# Nanobody variants against a SmpA / OmlA family protein

The target is a SmpA / OmlA family protein from the Bacteroidota/Chlorobiota group.

Target sequence: MRMFLWILGVMLLSACQKTEVKLANFDKNLWQSDSKGCKNTRLQMLISLEKQKEKLLGLSQEKVTEILGKPDRQDLQKRNAKRFVYYVSEGLQCGKGTNEGIALILQFGALNYVSEIYRNRYE

Starting nanobody, numbered sequentially along the chain: QVQLQESGGGLVAAGGSLRLSCAASGNISGILLTGWYRQAPGKERELVASIISKGQPMYADSVKGRFTISRDNAKNTVYLAMASLKPEDTAVYYCAALDRYIRYSGSPGDDGFDYWGQGTQVTVSS

Backbone model:
């Protein structure tokens, strides 16, 4: 049992020691130019970004901000967990329509690392 | 449930043209984005072109200037007009769509589209 814990710890350290994260075919400036997703530019970028979302799992809030820029919203959850919300399509957040926009959501776990990435409607 | 049906594939000589169609049926009101993918034998699927519900298109660099994506909202159909075809365009072409009502978290490496057609073969002979 103690040998298993040592092996698991080494694997976790290796994952945390990634020195550079770069998204292929991703233009941060173009992504940020569509803050709140009201131009649908982020929607057209979304699929390419989601295909490589594993590069974002386990990252800190600071590293996510370096890669994706400032989120459109930061929601606090139970036990100080946090969500970064990037709206990707137009919706109620743009002051029009009857539907929520969809967002790319990065859920941070209790240790403040990205634990889940998903898209869903978001108000 | 949404169904996507591709048509318009076939055999064509290099330099020729084809137009693919993707007809959508079912509960289509949530569709925000429709895309065309292709997969050549032994290669990964790659996005070729996409179009949002309001008609704004996007293209892969390899097809820019040769392919045109468009939509006919009355027919719930998205088209891929392919011109100046090359042997390297030979692939199975798939239509895919993203639905605003589907929560998606996907596996690493997943393409992120919620609905897929069965594919249509395009073969470009030299």
């Amino acid at each position: 049992m103690r040998m298993f814990l040592w092996i698991l710890g080494v694997m976790l350290l290796s994952a945390c020691q990634k020195t550079e994260v770069k998204l292929a075919n991703f233009d941060k400036n173009l992504w940020q130019s569509d803050s709140k997703g009201c131009k649908n530019t982020r929607l057209q970028m979304l699929i390419s970004l989601e295909k490589q979302k594993e590069k974002l799992l386990g990252l800190s809030q600071e590293k996510v901000t370096e890669i994706l820029g400032k989120p459109d919203r930061q929601d606090l959850q139970k036990r100080n967990a946090k969500r970064f919300v990037y709206y990707v399509s137009e919706g109620l957040q743009c002051g029009k329509g009857t539907n929520e926009g969809i967002a790319l959501i990065l859920q941070f776990g209790a240790l403040n690392y990205v634990s889940e990435i998903y898209r869903n409607r978001y108000e | 449930q949404v169904q996507l049906q591709e048509s318009g594939g076939g055999l064509v000589a290099a330099g020729g043209s084809l137009r693919l169609s993707c007809a959508a049926s079912g509960n289509i009101s949530g569709i925000l984005l429709t895309g065309w993918y292709r997969q050549a034998p032994g290669k990964e699927r790659e996005l070729v072109a996409s179009i949002i519900s309001k008609g704004q298109p996007m293209y892969a660099d390899s097809v820019k200037g040769r392919f045109t994506i468009s939509r006919d909202n009355a027919k719930n159909t998205v088209y891929l007009a392919m011109a100046s075809l090359k042997p390297e365009d030979t692939a199975v072409y798939y239509c895919a769509a993203l639905d605003r009502y589907i929560r998606y978290s996907g596996s690493p490496g997943d393409d992120g589209f919620d609905y897929w057609g069965q594919g249509t073969q395009v073969t470009v002979s030299s």

All structures and binding effects come from computational prediction, not measurement.

## CDR2 and CDR3 position 107

The first variant combines Q56N, M58S and S107P. In the starting nanobody, Q56 makes a backbone hydrogen bond with target Q44, M58 packs against that residue, and S107 grazes target K53. The combination is predicted to boost binding and becomes the working design. N56 keeps the backbone bond, S58 and P107 make only marginal contact, and binder S105 loses its backbone bond to K53. These contacts do not explain the gain.

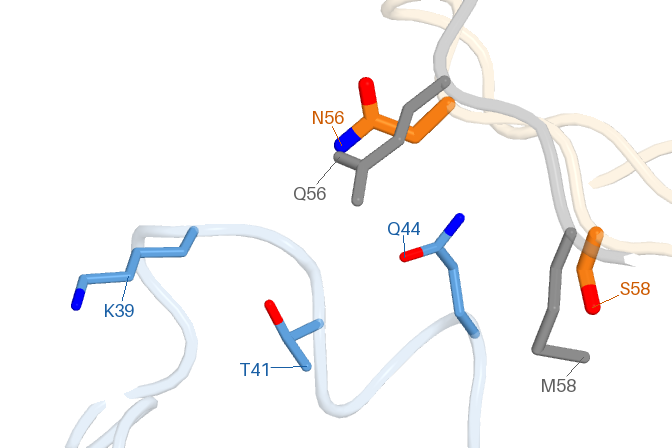
Q56N and M58S beside target K39, T41 and Q44, with old side chains gray, new ones orange and target residues blue. These views use one predicted model apiece and draw its polar contacts as dashes; a bond that most other predictions lack is treated as absent in the text.

I52T replaces an isoleucine that rests against target N40, L43 and Q44. This variant is more likely to bind, by the model, and is carried forward. T52 retains L43 and Q44, while binder S50 gains a hydrogen bond to Q44 and S58 now packs there. Binder L33 loses contact with target I47. The smaller, polar threonine may let CDR2 settle around Q44.

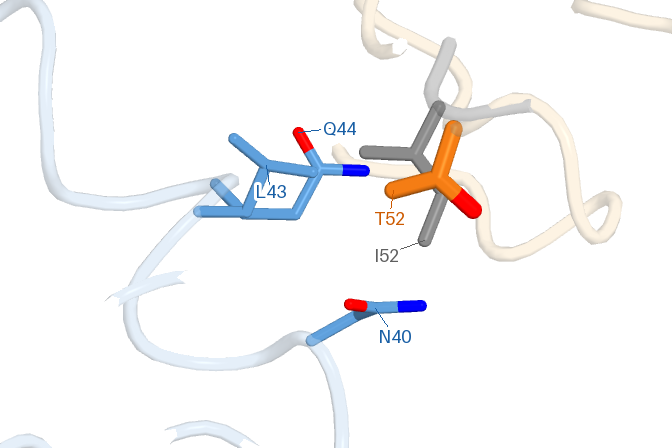
I52T with target N40, L43 and Q44.

## CDR3 and CDR2 positions 54 and 56

S105L and D111S alter two polar contacts: S105 hydrogen-bonds to the backbone of target I117 and lies against Y118, and D111 forms a salt bridge with target K51. The pair is predicted to diminish binding greatly. L105 instead touches target E116 and makes a backbone bond to K53, while S111 only brushes I47. Losing either polar contact could be responsible.

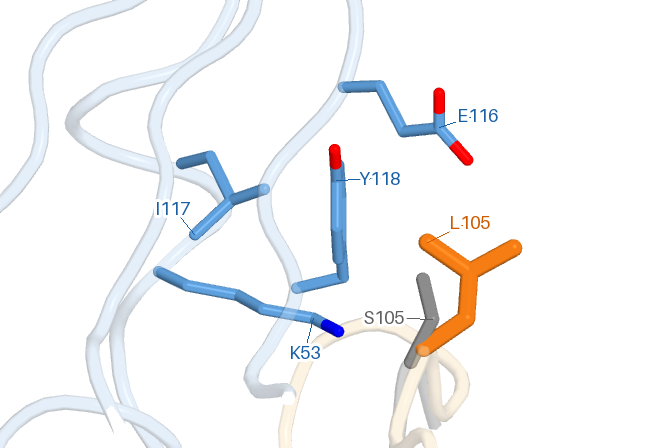
S105L with target K53, E116, I117 and Y118.

The next variant pairs N56S with R100F. N56 has a backbone bond to target Q44, and R100 packs against target N99 and hydrogen-bonds to the E100 backbone. By the model, the result is far less likely to bind. S56 preserves its bond, whereas F100 rests on target E100 and R121 without one. Phenylalanine may suit this polar patch poorly, although its effect is not isolated.

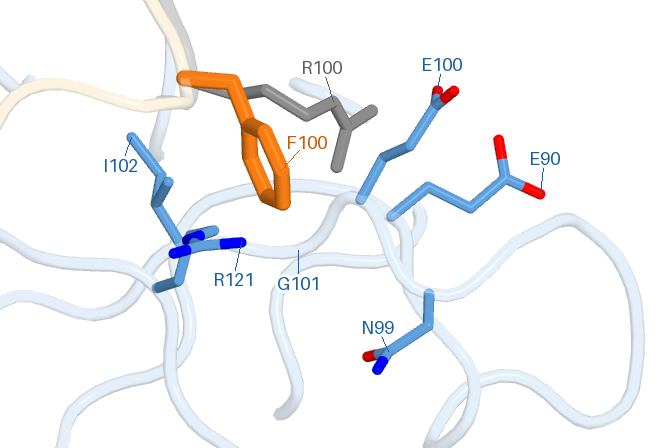
R100F with target N99, E100, R121 and their neighbors.

F113L changes a single residue that sits on target I47. It is predicted to diminish binding sharply. Leucine still reaches I47, but contacts shift elsewhere: binder R100 moves from target N99 to E100, and P108 leaves target K53. The broad aromatic ring probably fills this site and supports CDR3 in a way leucine cannot.

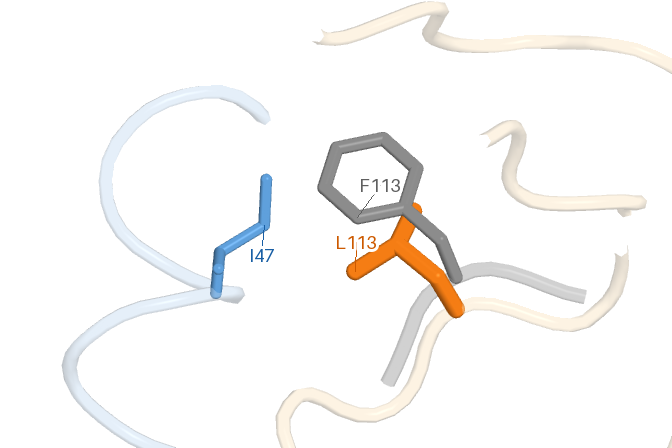
F113L with target I47.

Y101R and R103L are introduced together. Y101 lies against target R121, while R103 forms a salt bridge with target E116 and contacts Y118 and N120. The model makes this variant less likely to bind. R101 finds no stable partner, and L103 touches only N120 and R121. The lost contacts may contribute, but the two substitutions cannot be separated here.

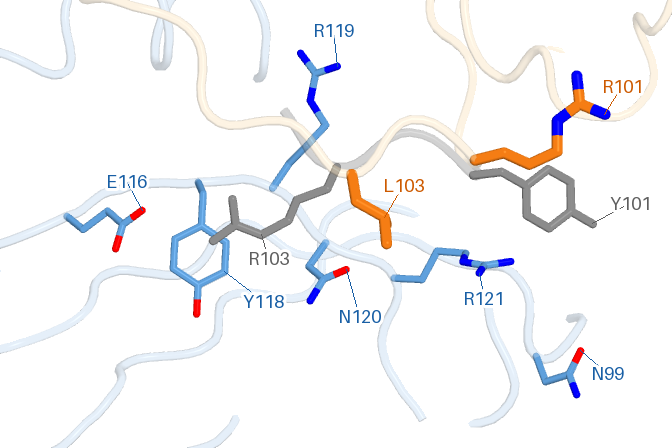
Y101R and R103L with target E116, Y118, N120 and R121.

S105Y, G106S and P108G remodel a stretch in which S105 engages target I117 and Y118, G106 makes a backbone bond to K53, and P108 rests on K53 and E54. A large drop in binding is predicted. S106 adds contacts with K53, but Y105 and G108 hardly reach the target. The salt bridges to target E116 and K51 disappear, as does the backbone bond from binder G109 to K51, suggesting a displaced loop.

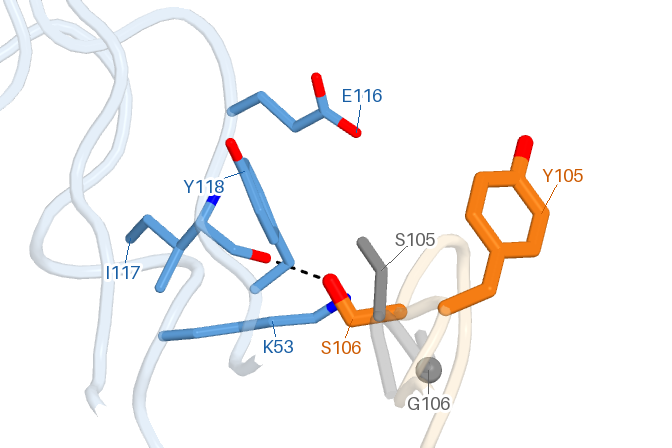
S105Y and G106S with target K53, E116, I117 and Y118.

Another variant combines S105Y with K54Y and D111Q. Besides the serine at target I117 and Y118, it replaces the salt-bridge partners of target E90 and K51, respectively. It is much less likely to bind, by the model. Y54 packs against target N40 and E90, Y105 keeps Y118 and makes a backbone bond to K53, and Q111 skims I47. Binder R103 also loses E116, so reduced charge pairing is a plausible cause.

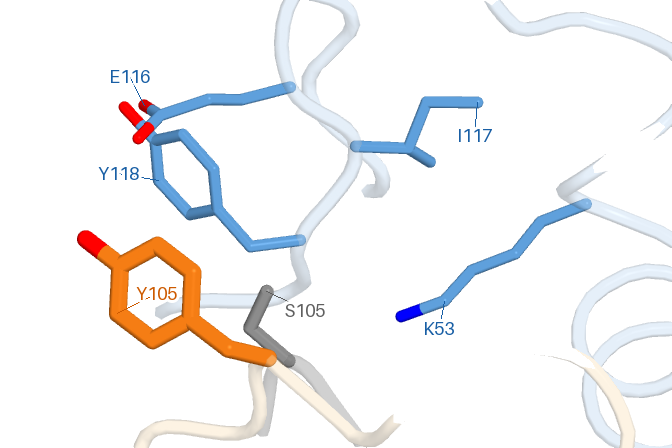
S105Y with target K53, E116, I117 and Y118.

P107K replaces a proline that only grazes target K53. The substitution is predicted to diminish binding. Lysine makes equally little contact, and binder N56 gains a hydrogen bond to target N40, so the contacts offer no explanation. Proline may help shape the loop, or a positive charge may be unfavorable beside K53.

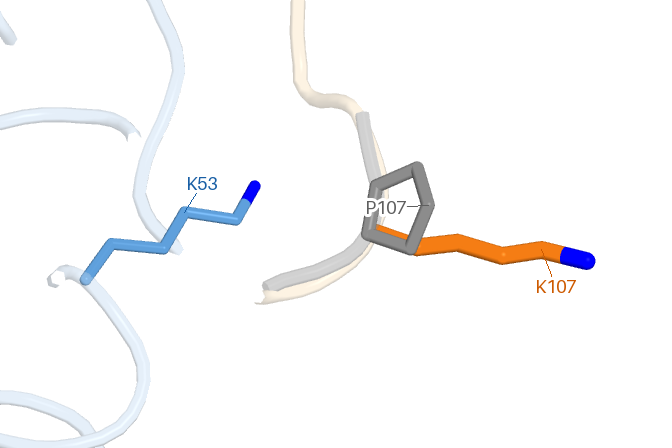
P107K with target K53.

Y104S removes a ring that packs against target E50 and R119, at a position whose backbone pairs with that of R119. By the model, binding becomes far less likely. S104 keeps the pairing and adds a hydrogen bond, but the packing is gone, and neighboring S105 loses target I117 and Y118. The tyrosine appears to anchor this segment.

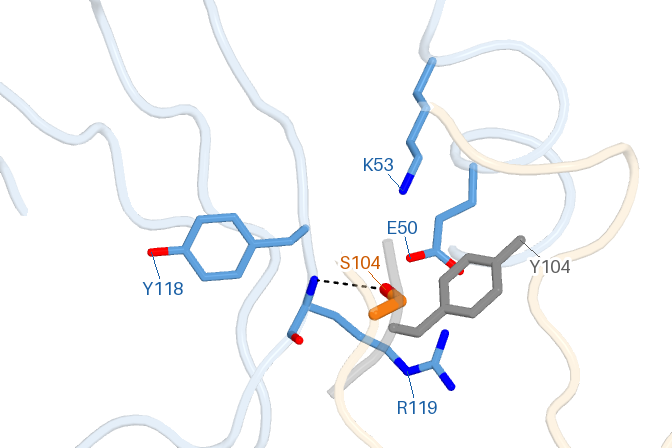
Y104S with target E50, K53, Y118 and R119.

## CDR2 positions 50–56 and CDR3 positions 101–106

S50T and R103V change a serine hydrogen-bonded to target Q44 and the arginine that engages target E116, Y118 and N120. Predicted binding is essentially unchanged, and the working design stays as it is. T50 keeps a bond to Q44, while V103 contacts only N120. The E116 salt bridge therefore seems dispensable, unless T50 compensates for its loss.

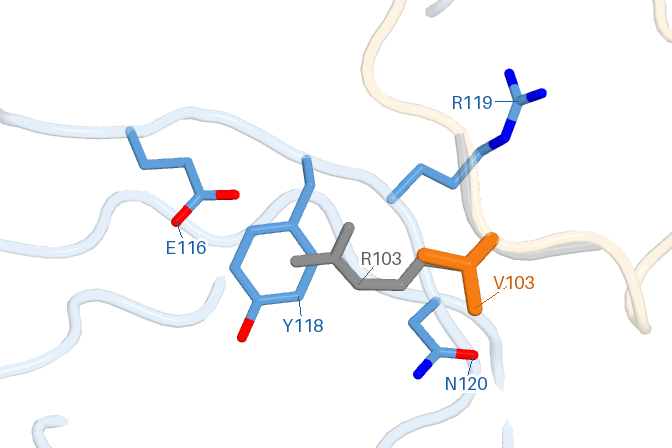
R103V with target E116, Y118, R119 and N120.

I51D accompanies G106Y in the next variant. I51 scarcely contacts target Q44, and G106 has its backbone bond to target K53. Together they are predicted to diminish binding strongly. Y106 keeps that bond and adds contacts with target E50, K53 and R119, but binder Y104, S105 and G109 lose contacts with E50, Y118 and K51, respectively. The new ring may crowd its neighbors, and the aspartate could separately disturb CDR2.

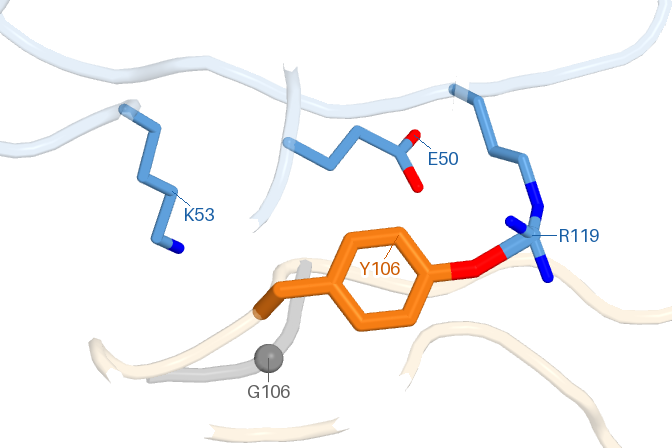
G106Y with target E50, K53 and R119.

S53N is combined with Y101R. S53 has no consistent target contact, and Y101 lies against target R121. The model finds this variant more likely to bind, and it becomes the working design. N53 and R101 only brush target N40 and R121, respectively. Binder S105 gains a hydrogen bond to target K53, while R100 loses its bond to target E100. The benefit may be indirect and cannot be assigned to either substitution.

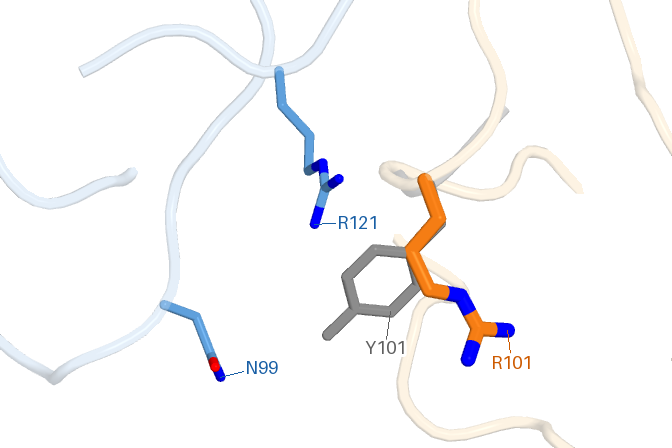
Y101R with target N99 and R121.

N56H and S105F are made on this background, where N56 has a backbone bond to target Q44, and S105 bonds to K53 and I117 and touches Y118. The pair is predicted to diminish binding. H56 keeps its bond and adds contact with target N40. F105 retains Y118 and bonds to K53 through the backbone, but the I117 bond and the E116 salt bridge are lost. This again suggests that position 105 favors a small hydroxyl side chain.

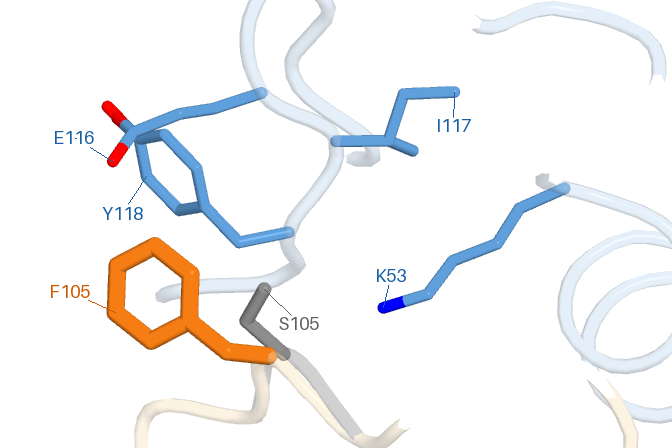
S105F with target K53, E116, I117 and Y118.

G106Y is then made alone, at the glycine whose backbone bonds to target K53. It is far less likely to bind, by the model. Y106 keeps the bond and packs against target E50 and K53, but binder Y104 again loses E50. Tyrosine here is thus unfavorable even without I51D, probably because it competes with Y104 or strains the loop.

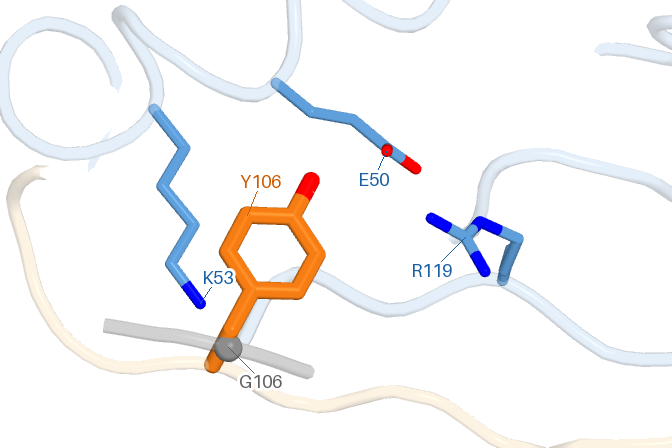
G106Y beside target E50, K53 and R119.

## The whole interface

The best design carries I52T, S53N, Q56N, M58S, Y101R and S107P. By the model, it is far more likely to bind than the starting nanobody, and its interface is predicted with confidence.

Final sequence: QVQLQESGGGLVAAGGSLRLSCAASGNISGILLTGWYRQAPGKERELVASITNKGNPSYADSVKGRFTISRDNAKNTVYLAMASLKPEDTAVYYCAALDRRIRYSGPPGDDGFDYWGQGTQVTVSS

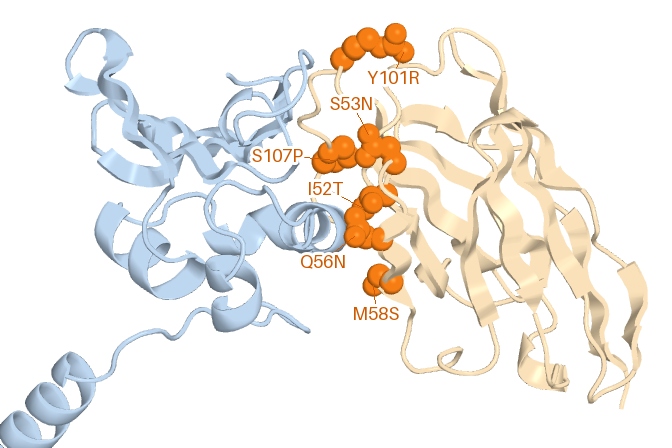
The final complex, with the target pale blue, the binder pale orange and side chains that differ from the start as orange spheres.

The predictions favor a CDR3 anchored by two aromatic residues, Y104 on target E50 and R119 and F113 on target I47. Between them, they favor a compact loop with glycine at 106, proline at 107 and, judging from combined substitutions, serine at 105 and proline at 108. Acidic D111 and D114 pair with target K51 and R119, although D114 is never varied. Arginine appears preferable to phenylalanine at 100, while position 103 tolerates valine alongside S50T. In CDR2, small polar residues at 50, 52, 56 and 58 suit the surface around target Q44.

The changes to avoid, according to the predictions, are shrinking either aromatic anchor, adding bulk at 105 or 106, placing lysine at 107 and, probably, removing the charge at 111.